# Reading Mutations at a Tegument Protein Interface

A tryptophan sits in a loop of the target, a tegument protein, alongside phenylalanine and methionine side chains and next to strands bearing acidic residues. A 93-residue minibinder is modelled against this site. All structures and binding outcomes here come from computation, and none has been measured.

Target sequence: MTEIEKLDAMLTELHVNHDLHRRFPEMDKDFSDKDWGWQVTVNDKNFGGNWDAICGYGSYGFKQGLLEVMGNIRDDNGVEGWLTAEQVVEIARKAGQQT

Starting binder: NELSPEELEVQLRDLARLFRAVVEAEIGKPVKVFAKLEEEDGQLYFVVEATVDGRTISRSIPADADSALEAIRILIDPGKTPAEKLAALQALQ

A model of the two together, with the target as the first chain:
């Protein structure tokens, strides 16, 4: 089970509003020479708000199968990479506790 | 076509990461990316900005669905060099 698949399963078990999808799926076939990979988008004010995690070409940690997050779960609205699914959930839990 | 507030946030992050990948390919080293929604005369723009070694590269994209899709097509086009992608994105305004 990949880290992005683990994250999807964990958020499902936690009843967090989220979606797992390929990045740029309509363009993957005809316009890309890169594996843009997978994305989990989250929109849940009780679990970090509006943020996402990715694993694909250009993402921090992609070569290690690790995740990169961006969005409201970051204090500085920056990017953080090289994360496991468990680390992502912990970051999002802490962000939700502060709101 | 108008994007919902949630769609705007998702598109902003998607564009920011694609922009980062293109600028990193052009410069050959990691860059810091920043992205925001900016309003000018009642029109929303996705503003994406990459900073490396004190230099800043910035692009503004109208925040409608068609413009966002065109920006994505430009940024992932395997037929364009990174420099060509940056120029094409600038022409999009």
């Amino acid at each position: 089970m990949t880290e992005i698949e683990k994250l999807d399963a964990m958020l499902t078990e936690l009843h967090v509003n989220h979606d797992l999808h390929r990045r740029f799926p309509e363009m993957d076939k005809d316009f890309s020479d890169k594996d843009w990979g997978w994305q989990v988008t989250v929109n849940d004010k009780n679990f970090g708000g509006n943020w996402d995690a990715i694993c694909g070409y250009g993402s921090y940690g992609f070569k290690q199968g690790l995740l990169e997050v961006m969005g409201n779960i970051r204090d500085d609205n920056g990017v953080e990479g090289w994360l496991t699914a468990e680390q992502v959930v912990e970051i999002a839990r802490k962000a939700g506790q502060q709101t | 076509n108008e994007l919902s507030p949630e769609e705007l946030e998702v598109q902003l992050r998607d564009l920011a990461r694609l922009f980062r990948a293109v600028v990193e390919a052009e410069i050959g080293k990691p860059v810091k990316v920043f992205a925001k929604l900016e309003e000018e005369d009642g029109q929303l723009y996705f503003v994406v900005e990459a900073t490396v070694d004190g230099r800043t590269i910035s692009r503004s994209i109208p925040a409608d669905a068609d413009s966002a899709l065109e920006a994505i097509r430009i940024l992932i086009d395997p037929g364009k060099t990174p420099a060509e992608k940056l120029a094409a994105l600038q022409a999009l305004q």

At the start, the binder's first helix points Arg13, Arg17 and Arg20 toward the target's Asp52 and Glu68. Binder Leu18, together with Ile72, Arg73 and Ile76 on the second helix, meets a nonpolar patch of target Phe24, Met27, Phe31 and Trp36. Mutations always refer to the binder, and each variant is built from and compared with the template, the best design so far.

## Variant 1

Q: What does E9A + R13K + L18I do to the first helix?

A: Predicted binding is weaker. Lys13 keeps the hydrogen bond to target Asn50 but loses arginine's salt bridge to Asp52 and its packing on Trp51. Ala9 only grazes target Asn50, while Ile18 retains leucine's partners. The lost salt bridge is a plausible cause, though no mutation is isolated.

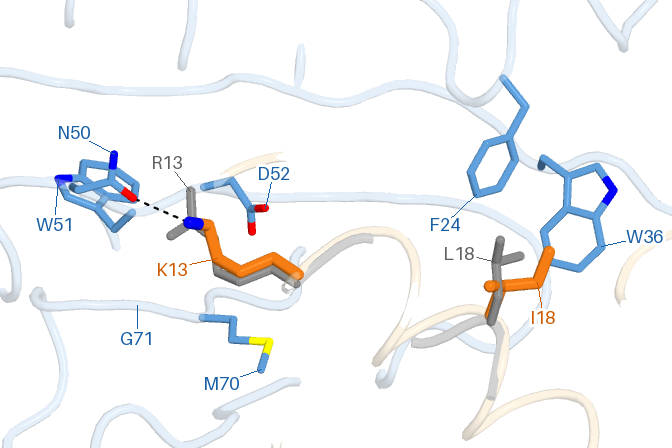
R13K and L18I near target Asn50, Asp52, Phe24 and Trp36, with old side chains gray, new ones orange and target residues blue. Each close-up shows one of several predicted models, with close polar atoms joined by dashes; the discussion ignores those that don't recur across predictions.

## Variant 2

Q: How does R20K, also on the first helix, compare?

A: It is inferior by the score. Arg20 forms a salt bridge with target Glu68, hydrogen-bonds to the Gly58 backbone and lies against Tyr60. Lysine merely brushes Tyr60. Charge alone seems insufficient, probably because arginine's longer reach and broad guanidinium group serve several partners at once.

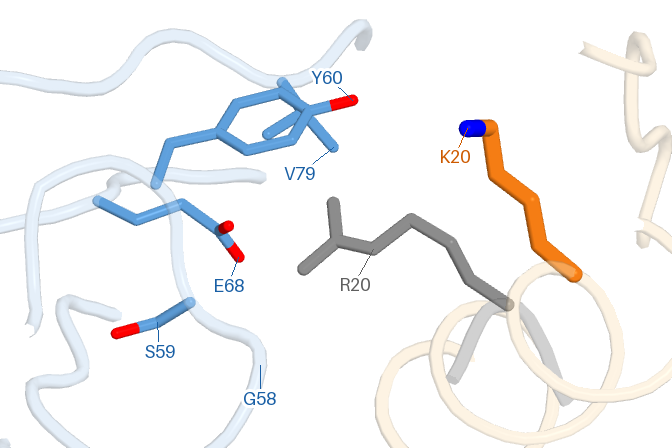
R20K with target Gly58, Tyr60 and Glu68.

## Variant 3

Q: What follows from E9Q + L18A + I76A, across both helices?

A: Predicted binding is about the same, and the template stays. Ala18 still touches target Phe24 and Trp36, while Ala76 keeps Trp36 but loses Met27 and Phe31. Gln9 has little contact with target Asn50. Binder Ala21 now meets target Tyr57, which may offset some lost packing.

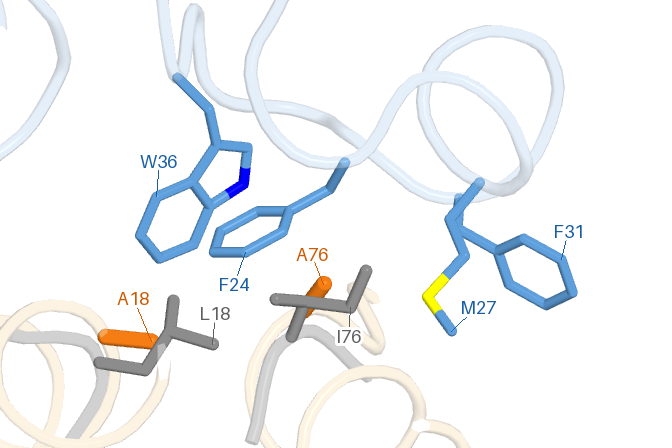
I76A and L18A with target Phe24, Met27, Phe31 and Trp36.

## Variant 4

Q: What is the effect of R20Q?

A: It is computed to be unfavorable. Glutamine, shorter and neutral, gives up the links to target Glu68 and Gly58 and only skims Tyr60 and Val79. As with lysine, a polar tip does not appear to reproduce arginine's network.

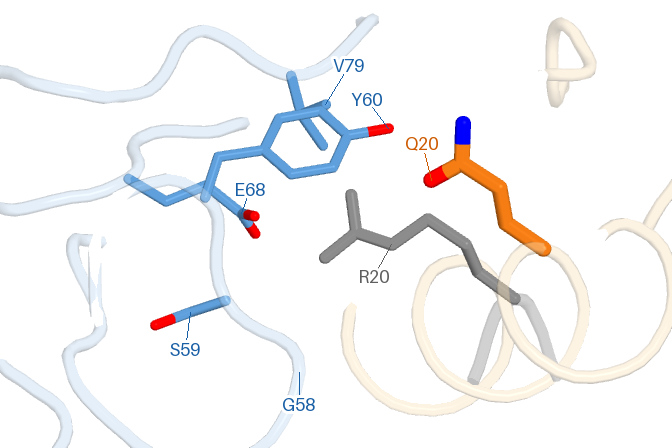
R20Q with target Gly58, Tyr60, Glu68 and Val79.

## Variant 5

Q: How does R17M + I76L fare?

A: The pair brings a large predicted loss, with no reliable model of the complex. In the template, Arg17 pairs with both target Asp52 and Glu68 while resting on Ile54 and Met70. Methionine cannot form salt bridges, making it a likelier culprit than the conservative swap at 76, although neither is tested alone.

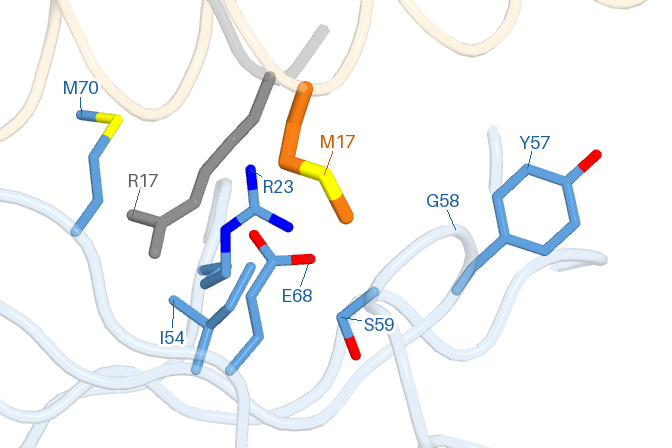
R17M with target Ile54, Glu68 and Met70.

## Variant 6

Q: What happens with A16G + R20K?

A: Predicted binding is much weaker. Lys20 hydrogen-bonds to target Tyr60 this time, but the Glu68 and Gly58 links are again missing. Gly16 loses alanine's faint contact with target Met70. Glycine also tends to loosen helices, which could explain a steeper drop than with R20K alone.

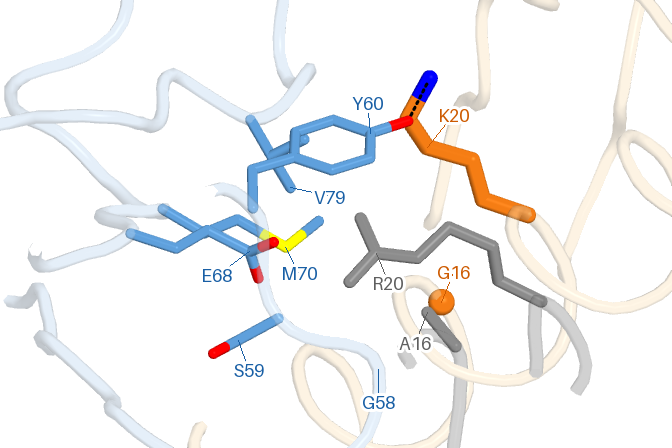
R20K and A16G with target Gly58, Tyr60, Glu68 and Met70.

## Variant 7

Q: What comes of R20H + I76W + P78S?

A: The variant is far inferior by the score, and its placement is too uncertain to read contacts. Histidine lacks Arg20's reach and dependable charge. Tryptophan may crowd the target's nonpolar patch, and serine replaces a loop proline that rests on target Phe31. Any of these could contribute.

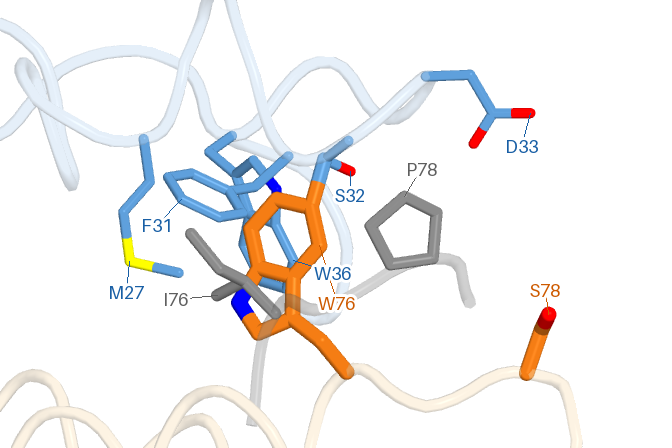
I76W and P78S with target Met27, Phe31 and Trp36.

## Variant 8

Q: How does V10L + I72K, one mutation in each helix, turn out?

A: It is a predicted gain and becomes the template. Leu10 packs against target Thr41, which valine hardly reaches. Lys72 keeps isoleucine's contact with target Phe24 and adds Met27, presumably through its long hydrocarbon stem. Binder Ile76 also gains target Phe24 and Ser32. Broader packing may explain the result, with credit undivided between the mutations.

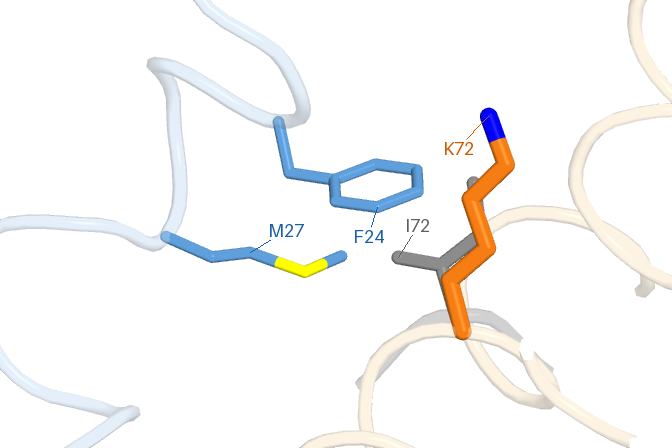
I72K with target Phe24 and Met27.

## Variant 9

Q: What does R20G + R73E do?

A: It is expected to hurt. Gly20 has no side chain to engage target Gly58, Tyr60 or Glu68. Glu73 still lies against target Met27 despite the charge reversal, so the emptied position 20 is the more evident explanation.

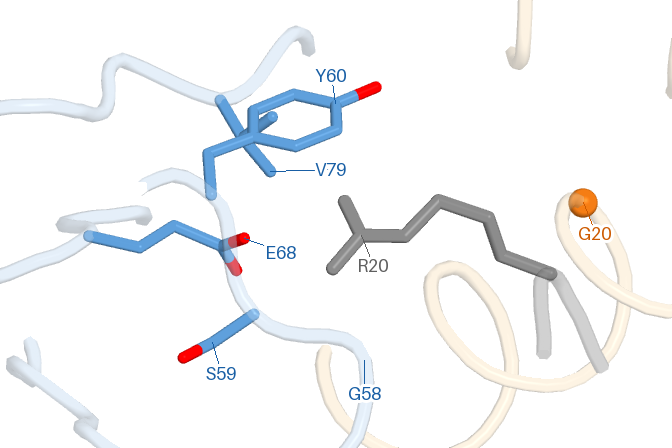
R20G with target Gly58, Tyr60 and Glu68.

## Variant 10

Q: What is the outcome of I76M on the second helix?

A: Predicted binding is stronger, and Met76 joins the template. It touches the same target residues as isoleucine: Phe24, Met27, Phe31, Ser32 and Trp36. The contacts therefore do not explain the gain, though a flexible, unbranched side chain may settle more snugly among aromatic rings.

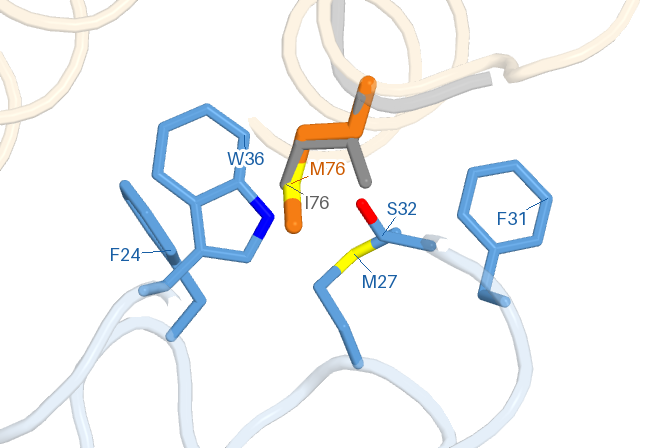
I76M with target Phe24, Met27, Phe31, Ser32 and Trp36.

## Variant 11

Q: How does F34T + M76A compare?

A: It is a predicted loss. Ala76 keeps target Met27 and Trp36 but gives up Phe24, Phe31 and Ser32. On the binder's first strand, Thr34 loses phenylalanine's contact with target Asn77. Either could matter, and alanine at 76 is tolerated in variant 3, albeit in place of isoleucine and with different companion mutations.

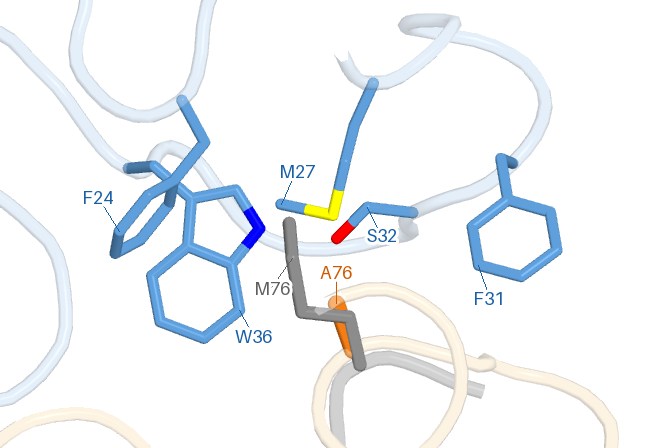
M76A with target Phe24, Met27, Phe31, Ser32 and Trp36.

## Variant 12

Q: What results from E6Q + L18Q + R20K?

A: It is computed to be highly unfavorable, and no trustworthy binding arrangement emerges. Glu6 only grazes target Asn43 and Asn50 in the template. More plausibly, polar Gln18 suits the target's Phe24 and Trp36 poorly, compounding the predicted cost already seen for R20K.

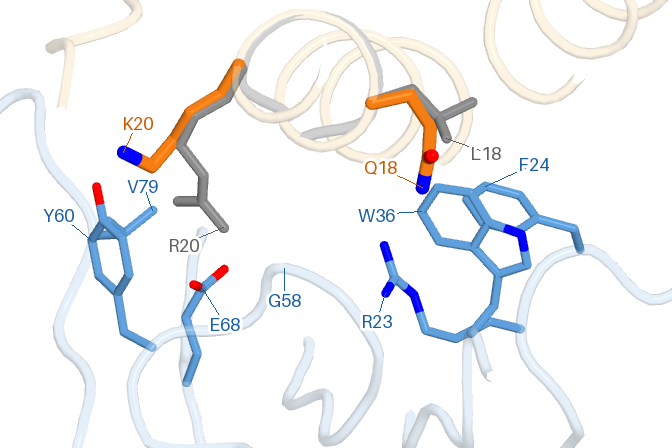
R20K and L18Q with target Phe24, Trp36, Tyr60 and Glu68, the variant overlaid on the earlier design's pose.

## Variant 13

Q: What is the effect of A21P + R73Y + D77S?

A: Predicted binding weakens. Tyr73 keeps arginine's packing on target Met27 and Phe31 and adds a hydrogen bond to Asp30, while Ser77, like aspartate, skims Phe31. However, binder Lys72 loses the salt bridge it now makes with target Glu26. Pro21 drops a faint contact with target Tyr57 and may distort the first helix, since proline cannot donate a backbone hydrogen bond.

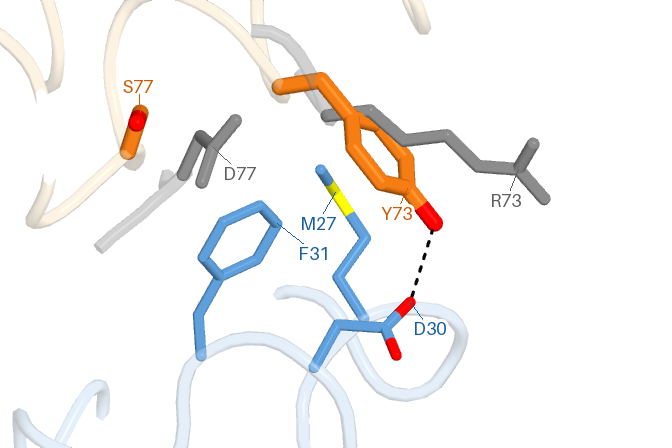
R73Y and D77S with target Met27, Asp30 and Phe31.

## Variant 14

Q: How does F34I + L69K fare?

A: The template is superior by the score. Ile34 loses the contact with target Asn77. On the second helix, Leu69 lightly touches target Glu26 and Met27, but lysine finds no stable partner despite the nearby acid. Binder Met76 also loses target Phe31. These small packing losses may add up.

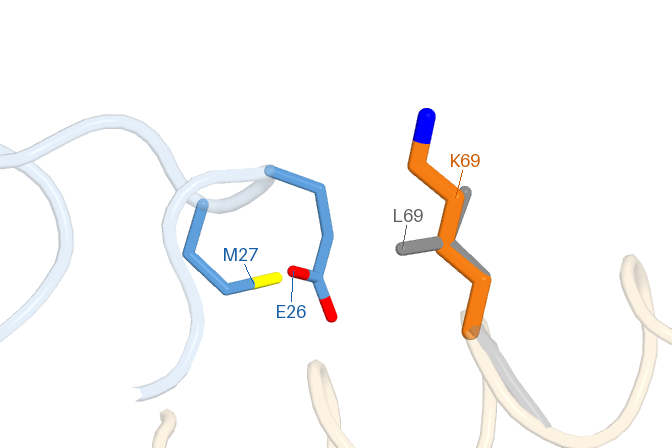
L69K with target Glu26 and Met27.

## Variant 15

Q: What follows from R13L + D77S?

A: The pair is expected to hurt greatly. Leu13 still packs on target Trp51, Met70 and Gly71, but forfeits the Asn50 hydrogen bond and Asp52 salt bridge, leaving a nonpolar group against an acid. In the binder's loop, Ser77 sheds only a marginal contact with target Phe31, so position 13 probably accounts for most of the drop.

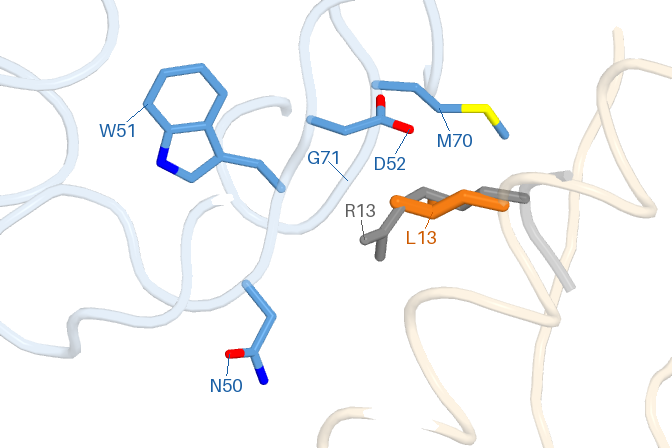
R13L with target Asn50, Trp51, Asp52 and Met70.

## Variant 16

Q: What happens with L18E + R20Q?

A: Predicted binding is far weaker. Glu18 gains a salt bridge to target Arg23 but abandons leucine's packing on Phe24 and Trp36. Gln20 loses arginine's network and just brushes target Val79. Binder Lys72 also parts from target Glu26. The new ion pair appears to be poor compensation.

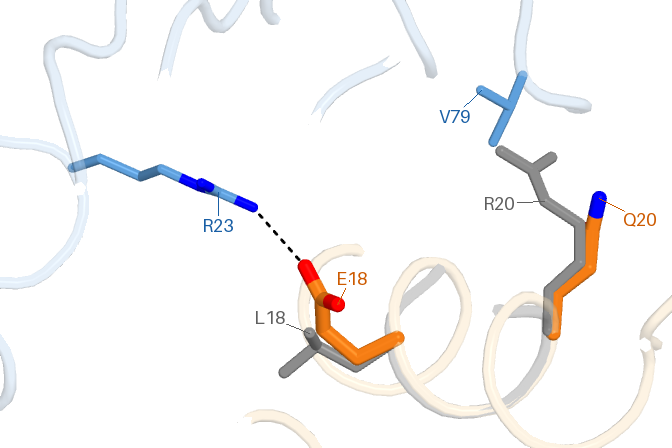
R20Q and L18E with target Arg23 and Val79, the old binder overlaid on the new pose.

## Variant 17

Q: How does D14N + E24R + S58T turn out?

A: It is computed to be favorable and becomes the template. Asn14 preserves aspartate's packing on target Phe24 and hydrogen bond to Gln39. Binder Arg24 gives up glutamate's light touch on target Tyr60, and position 58, on the third strand, makes no lasting target contact before or after. Binder Ala21 gains target Trp36, while Lys72 leaves Phe24. The contacts offer no clear explanation, though shedding negative charge may suit this acidic site.

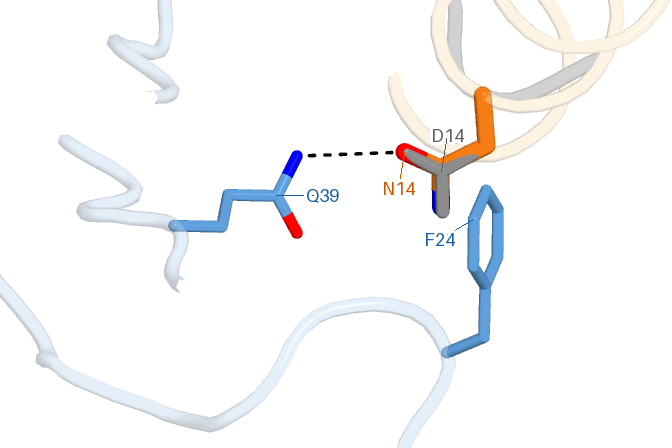
D14N with target Phe24 and Gln39.

## The final design

Variant 17 is the best overall, carrying V10L + D14N + E24R + S58T + I72K + I76M. Its predicted binding is far stronger than the starting binder's, and its interface is modelled with confidence.

Final binder: NELSPEELELQLRNLARLFRAVVRAEIGKPVKVFAKLEEEDGQLYFVVEATVDGRTITRSIPADADSALEAKRILMDPGKTPAEKLAALQALQ

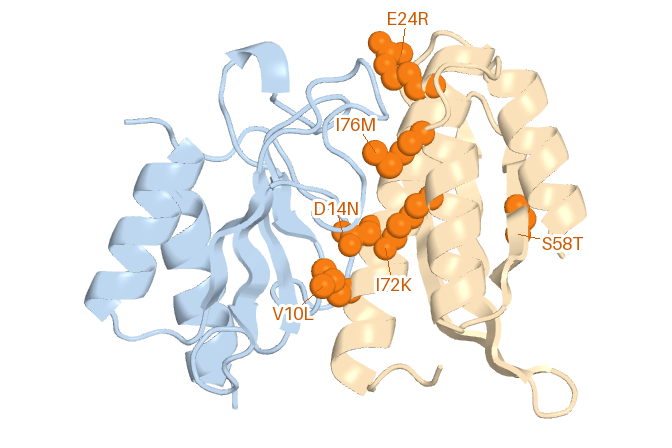
The final complex, with the target pale blue, the binder pale orange and side chains that differ from the start as orange spheres.

## What this target wants

The predictions favor arginine at binder positions 13, 17 and 20. Arg13 engages target Asn50 and Asp52, Arg17 bridges Asp52 and Glu68, and Arg20 ties together Glu68, Gly58 and Tyr60. The evidence is firmest at 20, where single mutations isolate the effect.

Against the target's nonpolar patch, the predictions favor methionine at binder position 76 and a nonpolar residue at 18, where leucine is retained and alanine is tolerated in one combination. Binder Leu10 on target Thr41, Asn14 at Gln39 and Lys72 beside Glu26 are also favored, though only as parts of combined changes.

Above all, the predictions argue against replacing those arginines, even with lysine. More tentatively, they disfavor polar or acidic side chains at binder position 18, glycine or proline within the first helix, and smaller replacements for binder Phe34.